# Tuning a minibinder against a UspA domain-containing protein

The target is a UspA domain-containing protein from a Chloroflexota bacterium.

Target sequence: MTNIFRTDKQSTNPKTNKIIVGISGSYLDDGLVEKALEIADDQTEICMLYVIIIPKSKALDIEDEKSFSRAENVLKKLETKFKNKINIYGEIIQSRHAGAAIIEIADINNPSLLLIGANENLNSDFIIGSNASYILKNTTYPTLIYKK

Starting binder: GYELSVVKDDDGKVQIKFEAEDGDELYLPLKEKVENDEEFEKVKEEVKKFEDIFKDLFKAILGL

All structures and binding effects described here, however plausible, are computed predictions and have not been measured.

## Glutamate 25 to threonine

Problem: Binder Glu25, in the third strand, forms a backbone hydrogen bond with target Ile145. How is a threonine mutant predicted to compare with the starting design?

Solution: It probably matches it. Thr25 keeps the bond, which needs only main-chain atoms, and threonine generally suits strands. The starting design stays.

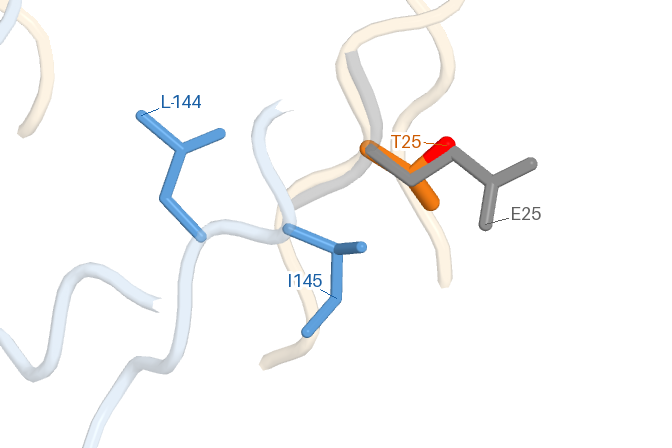
Glutamate 25 to threonine near target Leu144 and Ile145, with the old side chain gray, the new one orange and target residues blue. Here and below, any dashes link polar atoms that lie close in one sampled model; the text counts only contacts that most of the models share.

## Lysine 13 to aspartate

Problem: Binder Lys13, in the second strand, hydrogen-bonds to the backbone of target Leu136, Lys137 and Thr139 and packs against Lys137. Is an aspartate mutant predicted to bind worse?

Solution: Yes, worse, and it is dropped. Asp13 makes no lasting target contact. Lysine's amino group likely serves backbone carbonyls at a helix end, whereas aspartate is short, negative and unable to donate hydrogen bonds.

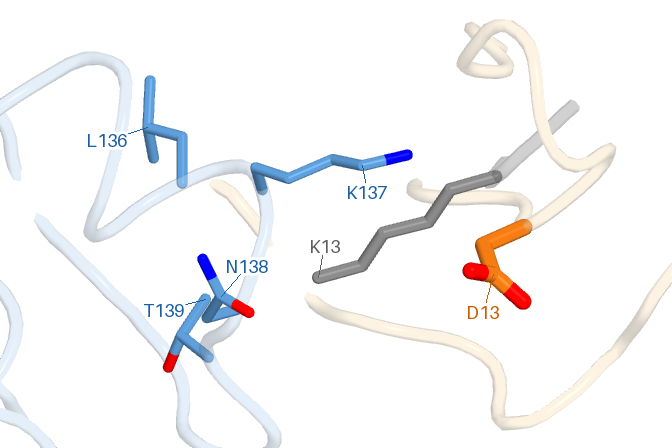
Lysine 13 to aspartate beside target Leu136, Lys137, Asn138 and Thr139.

## Glutamate 25 to tyrosine

Problem: Binder Glu25 pairs with the backbone of target Ile145. Would you expect tyrosine here to destabilise the complex?

Solution: Yes, the complex is likely destabilised, so the starting design stays. Tyr25 keeps the backbone bond and adds packing against target Lys147, so the contacts do not explain the decline.

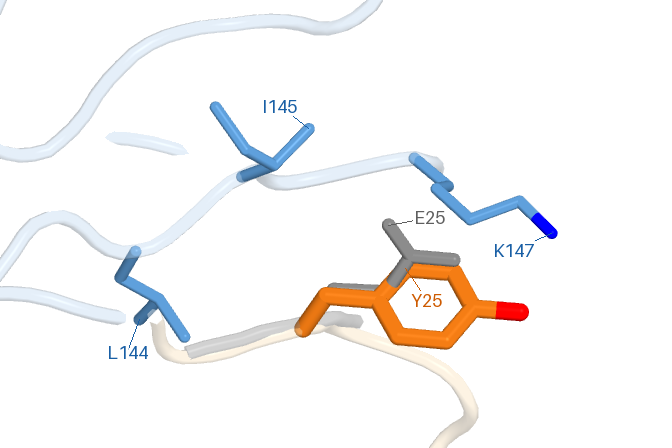
Glutamate 25 to tyrosine near target Leu144, Ile145 and Lys147.

## Aspartate 24 to phenylalanine

Problem: Binder Asp24, in the third strand, forms a salt bridge with target Lys35, packs against Tyr146 and hydrogen-bonds to the Lys147 backbone. Does phenylalanine sacrifice predicted binding strength?

Solution: No, predicted strength improves, and this mutant becomes the best design so far. Phe24 packs against target Lys35, Leu144 and Tyr146. Binder Gly23 gains a backbone bond with target Lys147, while binder Ile61 loses touch with target Pro142. Covering this largely nonpolar patch with a ring appears to be worth more than the salt bridge.

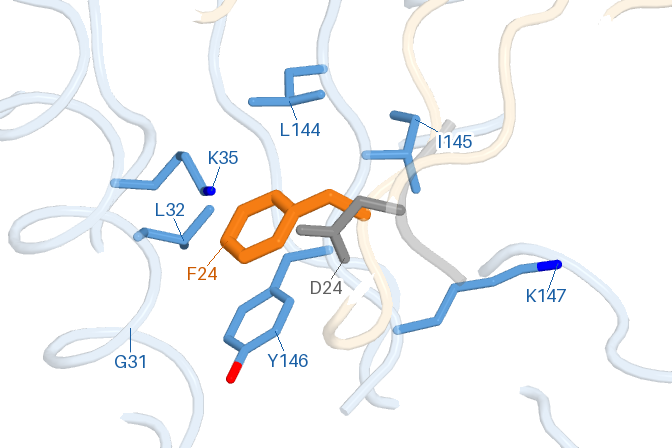
Aspartate 24 to phenylalanine among target Leu32, Lys35, Leu144, Tyr146 and their neighbours.

## Tyrosine 27 to phenylalanine

Problem: Binder Tyr27, in the third strand, rests on target Leu136 and Ile145 and shares a backbone bond with Thr143. Would phenylalanine help or hurt the modelled interaction?

Solution: Neither, really, and Tyr27 stays. Phe27 keeps the same contacts, suggesting that the ring does the packing and the hydroxyl adds little.

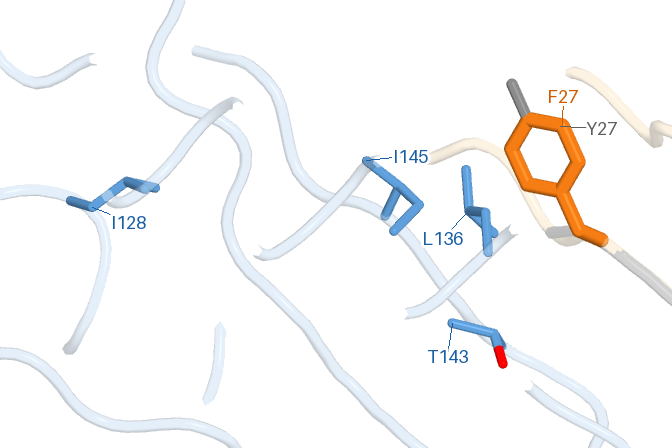
Tyrosine 27 to phenylalanine near target Ile128, Leu136, Thr143 and Ile145.

## Glutamate 25 to isoleucine

Problem: In the best design so far, binder Glu25 bonds to the backbone of target Ile145, and also packs and forms a salt bridge with Lys147. How is an isoleucine mutant predicted to compare?

Solution: It probably performs about equally, so Glu25 stays. Ile25 keeps the backbone bond and the packing. The lost salt bridge seems dispensable.

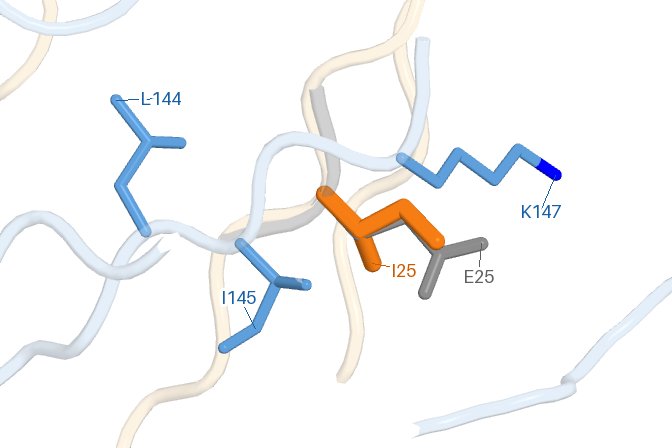
Glutamate 25 to isoleucine near target Leu144, Ile145 and Lys147.

## Glutamate 25 to isoleucine and lysine 55 to leucine

Problem: Binder Glu25 engages target Ile145 and Lys147, while Lys55, in the binder's helix, has no lasting target contact. Is a mutant with isoleucine and leucine, respectively, expected to bind worse?

Solution: No, about equally, and neither substitution is kept. Ile25 again gives up only the salt bridge, and binder Glu19 now forms one with target Lys147. Leu55 stays off the target and seems to add nothing.

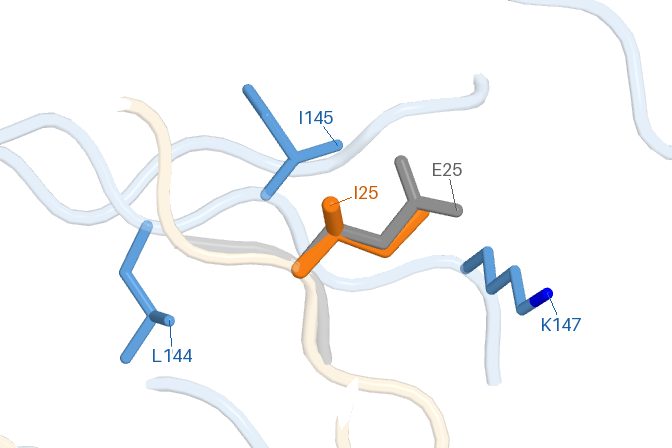
Glutamate 25 to isoleucine in the double mutant, near target Leu144, Ile145 and Lys147.

## Glutamine 15 to phenylalanine

Problem: Binder Gln15, in the second strand, hydrogen-bonds to the backbone of target Leu136. Would you expect phenylalanine to destabilise the complex?

Solution: No, stability likely stays the same, and Gln15 remains. Phe15 packs against Leu136, which may offset the lost hydrogen bond.

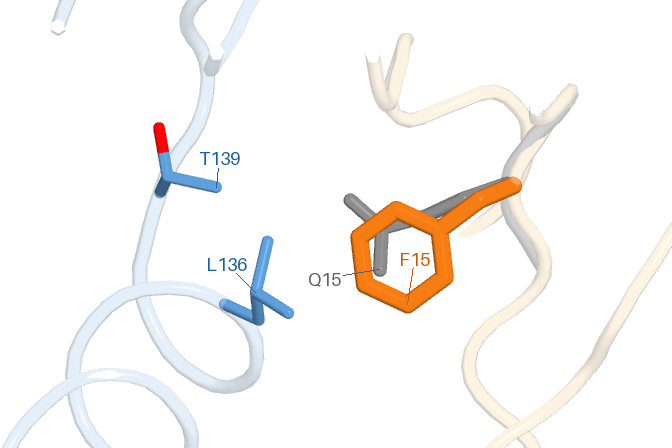
Glutamine 15 to phenylalanine beside target Leu136 and Thr139.

## Lysine 31 to glycine

Problem: Binder Lys31, in the third strand, has no persistent contact with the target. Does glycine here cost predicted binding strength?

Solution: No, predicted strength is preserved, though without a gain Lys31 stays. Gly31 makes no contact either. Binder Pro29 loses its packing on target Thr139, apparently at little cost.

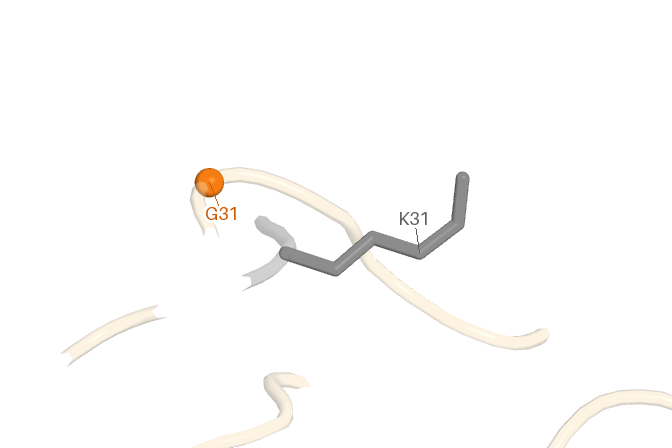
Lysine 31 to glycine, with no target residue close enough to draw.

## Lysine 42 to glutamate

Problem: Binder Lys42 sits in the helix without lasting target contact. Would reversing its charge with glutamate help or hurt predicted binding?

Solution: Neither, and Lys42 stays. Glu42 is also clear of the target, probably too distant for its charge to matter.

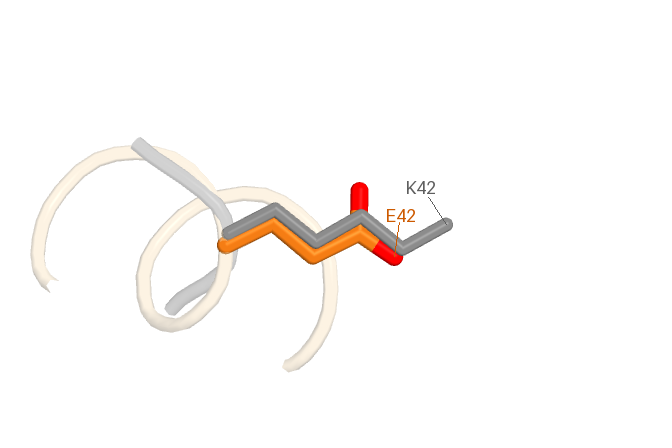
Lysine 42 to glutamate, with no target residue within drawing range.

## Glycine 23 to valine

Problem: Binder Gly23, in the third strand, shares a backbone bond with target Lys147. How is a valine mutant predicted to fare against the best design so far?

Solution: It probably matches it and is not adopted. Val23 keeps the bond. Binder Phe24 loses contact with target Tyr146, and binder Leu62 with target Leu144, suggesting a tolerable shift in packing.

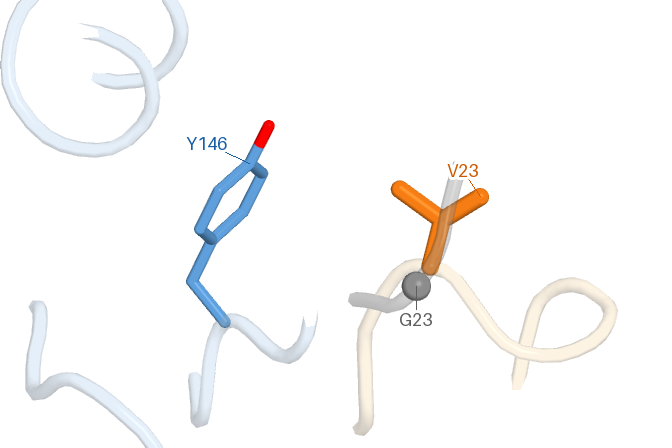
Glycine 23 to valine near target Tyr146.

## Glutamine 15 to arginine and glutamate 25 to lysine

Problem: Binder Gln15 bonds to the backbone of target Leu136, and binder Glu25 engages target Ile145 and Lys147. With arginine and lysine, respectively, is the mutant predicted to bind worse?

Solution: Yes, far worse, and both substitutions are dropped. Arg15 keeps its bond and adds packing on Leu136, while binder Ile61 regains target Pro142. Lys25 holds the backbone bond but loses both packing and salt bridge with Lys147. Since isoleucine manages without that bridge, repulsion from target lysines is a plausible cause, but neither substitution is tested alone.

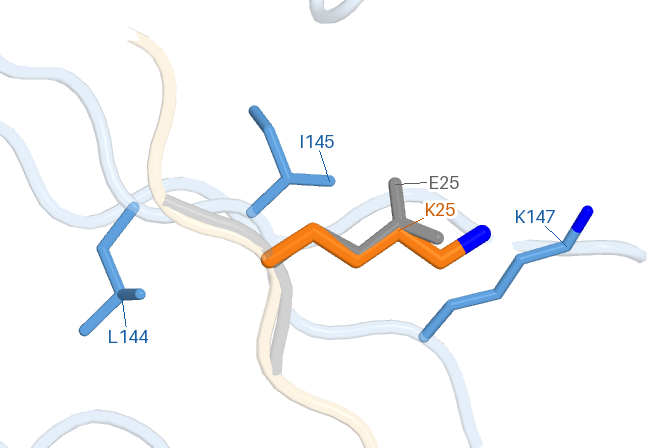
Glutamate 25 to lysine in the double mutant, near target Leu144, Ile145 and Lys147.

## Aspartate 11 to serine

Problem: Binder Asp11, in a loop, only grazes target Lys137 in the best design so far. Would you expect serine to destabilise the complex?

Solution: No, stability is likely unchanged, and Asp11 stays. Ser11 brushes Lys137 too, and binder Asp9 loses its salt bridge to that lysine. Such exposed charge pairs may contribute little because water competes for them.

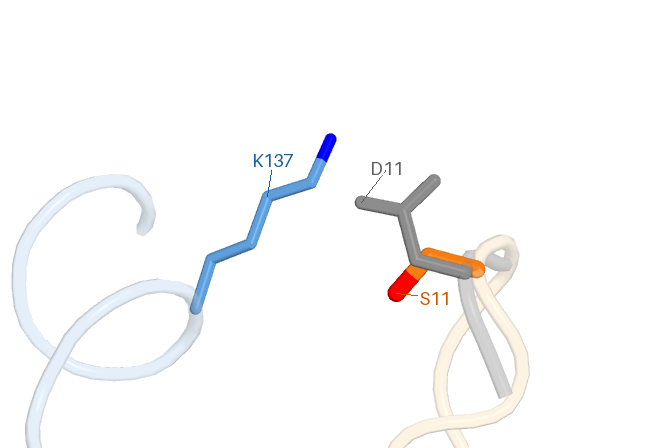
Aspartate 11 to serine beside target Lys137.

## Leucine 26 to lysine

Problem: Binder Leu26, in the third strand, packs against target Pro142, Thr143 and Leu144. Does lysine sacrifice predicted binding strength?

Solution: Yes, the predicted loss is large, and Leu26 stays. The mutant cannot be placed reliably on the target, so its contacts are unknown. Burying a charge against this nonpolar surface is probably costly.

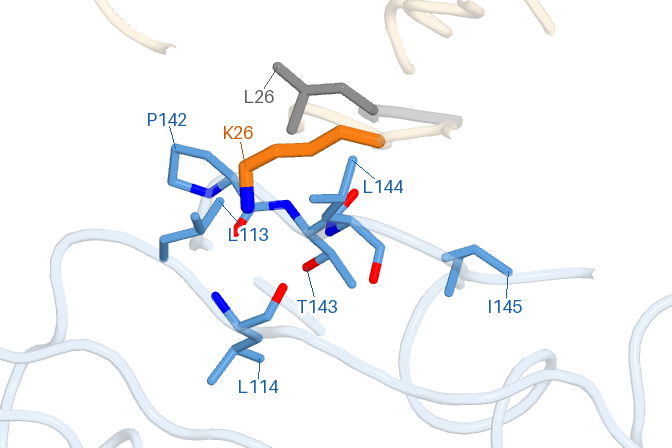
Leucine 26 to lysine, overlaid on the earlier design's pose, near target Leu113, Pro142, Thr143 and Leu144.

## Tyrosine 27 to histidine and leucine 62 to phenylalanine

Problem: Binder Tyr27 packs on target Leu136 and Ile145 and pairs with the Thr143 backbone. Leu62, in the binder's helix, rests on target Leu144. Would histidine and phenylalanine, respectively, help or hurt?

Solution: They are predicted to hurt, and neither is kept. His27 retains Leu136 and the backbone bond but loses Ile145. Phe62 leaves Leu144 and only skims target Lys35 and Ile39, while binder Leu26 loses target Pro142. Poorer nonpolar packing is the likely reason, though either substitution could be responsible.

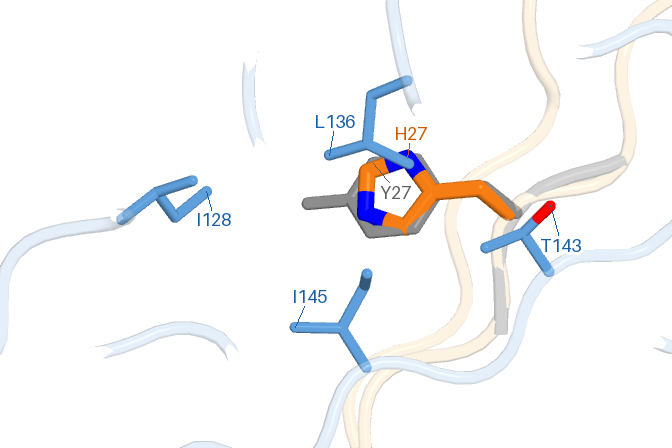
Tyrosine 27 to histidine in the double mutant, near target Ile128, Leu136, Thr143 and Ile145.

## Leucine 26 to histidine

Problem: Binder Leu26 lies against target Pro142, Thr143 and Leu144. How is a histidine mutant predicted to compare with the best design so far?

Solution: It probably underperforms by a wide margin and is discarded. As with lysine, no trustworthy binding arrangement emerges. Histidine is mostly uncharged, so polarity or poor shape may be enough to disrupt this spot.

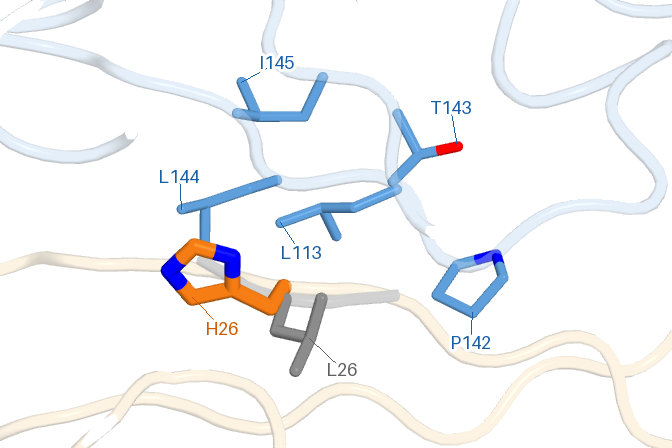
Leucine 26 to histidine, overlaid on the earlier design's pose, near target Leu113, Pro142, Thr143 and Leu144.

## Lysine 13 to glutamate

Problem: Binder Lys13 packs on target Lys137 and bonds to the backbone of Leu136, Lys137 and Thr139. Is a glutamate mutant expected to bind worse?

Solution: Yes, worse, so Lys13 stays. Glu13 holds no lasting contact, although binder Ile61 regains target Pro142. Glutamate reaches farther than aspartate yet also falls behind, suggesting that the site wants a positive hydrogen-bond donor.

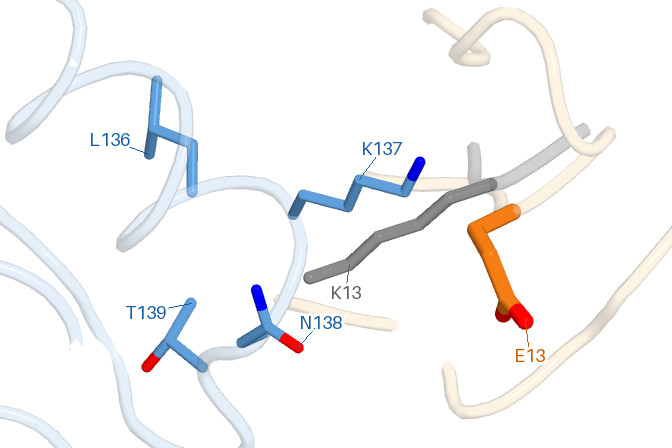
Lysine 13 to glutamate beside target Leu136, Lys137, Asn138 and Thr139.

## Glycine 1 to histidine and alanine 20 to methionine

Problem: Neither Gly1, at the binder's tip, nor Ala20, in its second strand, has lasting target contact. Would you expect histidine and methionine, respectively, to destabilise the complex?

Solution: No, the complex is likely stabilised, and both substitutions are carried forward. His1 stays off the target, and Met20 lightly touches target Leu144. Binder Ile61 and Leu62 now pack on target Pro142 and Ile39, respectively. Methionine may help settle the binder's helix against the target, but the pair is only tested together, so neither can take the credit.

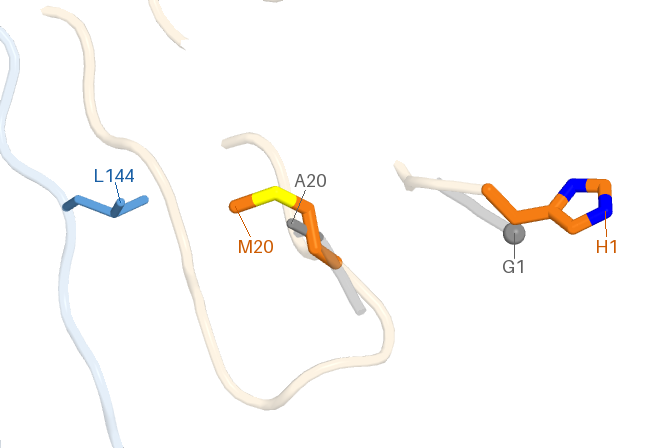
Alanine 20 to methionine and glycine 1 to histidine, with target Leu144 drawn.

## What this target wants from a binder

The best design overall combines glycine 1 to histidine, alanine 20 to methionine and aspartate 24 to phenylalanine. It is predicted to bind far better than the starting design, with a confidently modelled interface.

Final binder: HYELSVVKDDDGKVQIKFEMEDGFELYLPLKEKVENDEEFEKVKEEVKKFEDIFKDLFKAILGL

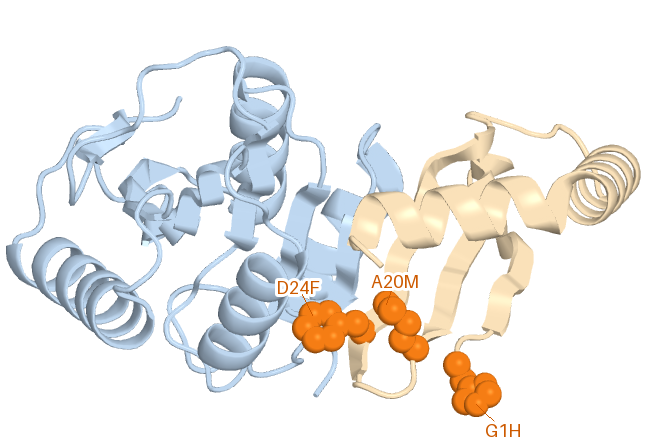
The whole final complex, with the target pale blue, the binder pale orange and side chains that differ from the start as orange spheres.

The predictions favor a binder strand paired along the target's strand, with binder positions 23, 25 and 27 bonding to the backbone of target Lys147, Ile145 and Thr143. Nonpolar side chains fill in around it: phenylalanine at 24 against target Leu32, Lys35, Leu144 and Tyr146, leucine at 26 over Pro142 to Leu144, and tyrosine or phenylalanine at 27 on Leu136 and Ile145. Binder Leu28, Pro29, Ile61 and Leu62 extend the packing over target Thr139 to Pro142 and Ile39.

Among polar contacts, the predictions favor lysine at binder position 13, facing the target backbone around Lys137. The salt bridges from binder Asp9 and Glu25 appear dispensable, and position 25 accepts threonine or isoleucine.

The predictions argue against acidic residues at binder position 13, lysine or histidine at 26, and tyrosine at 25. They also disfavor Arg15 with Lys25, and His27 with Phe62, as pairs.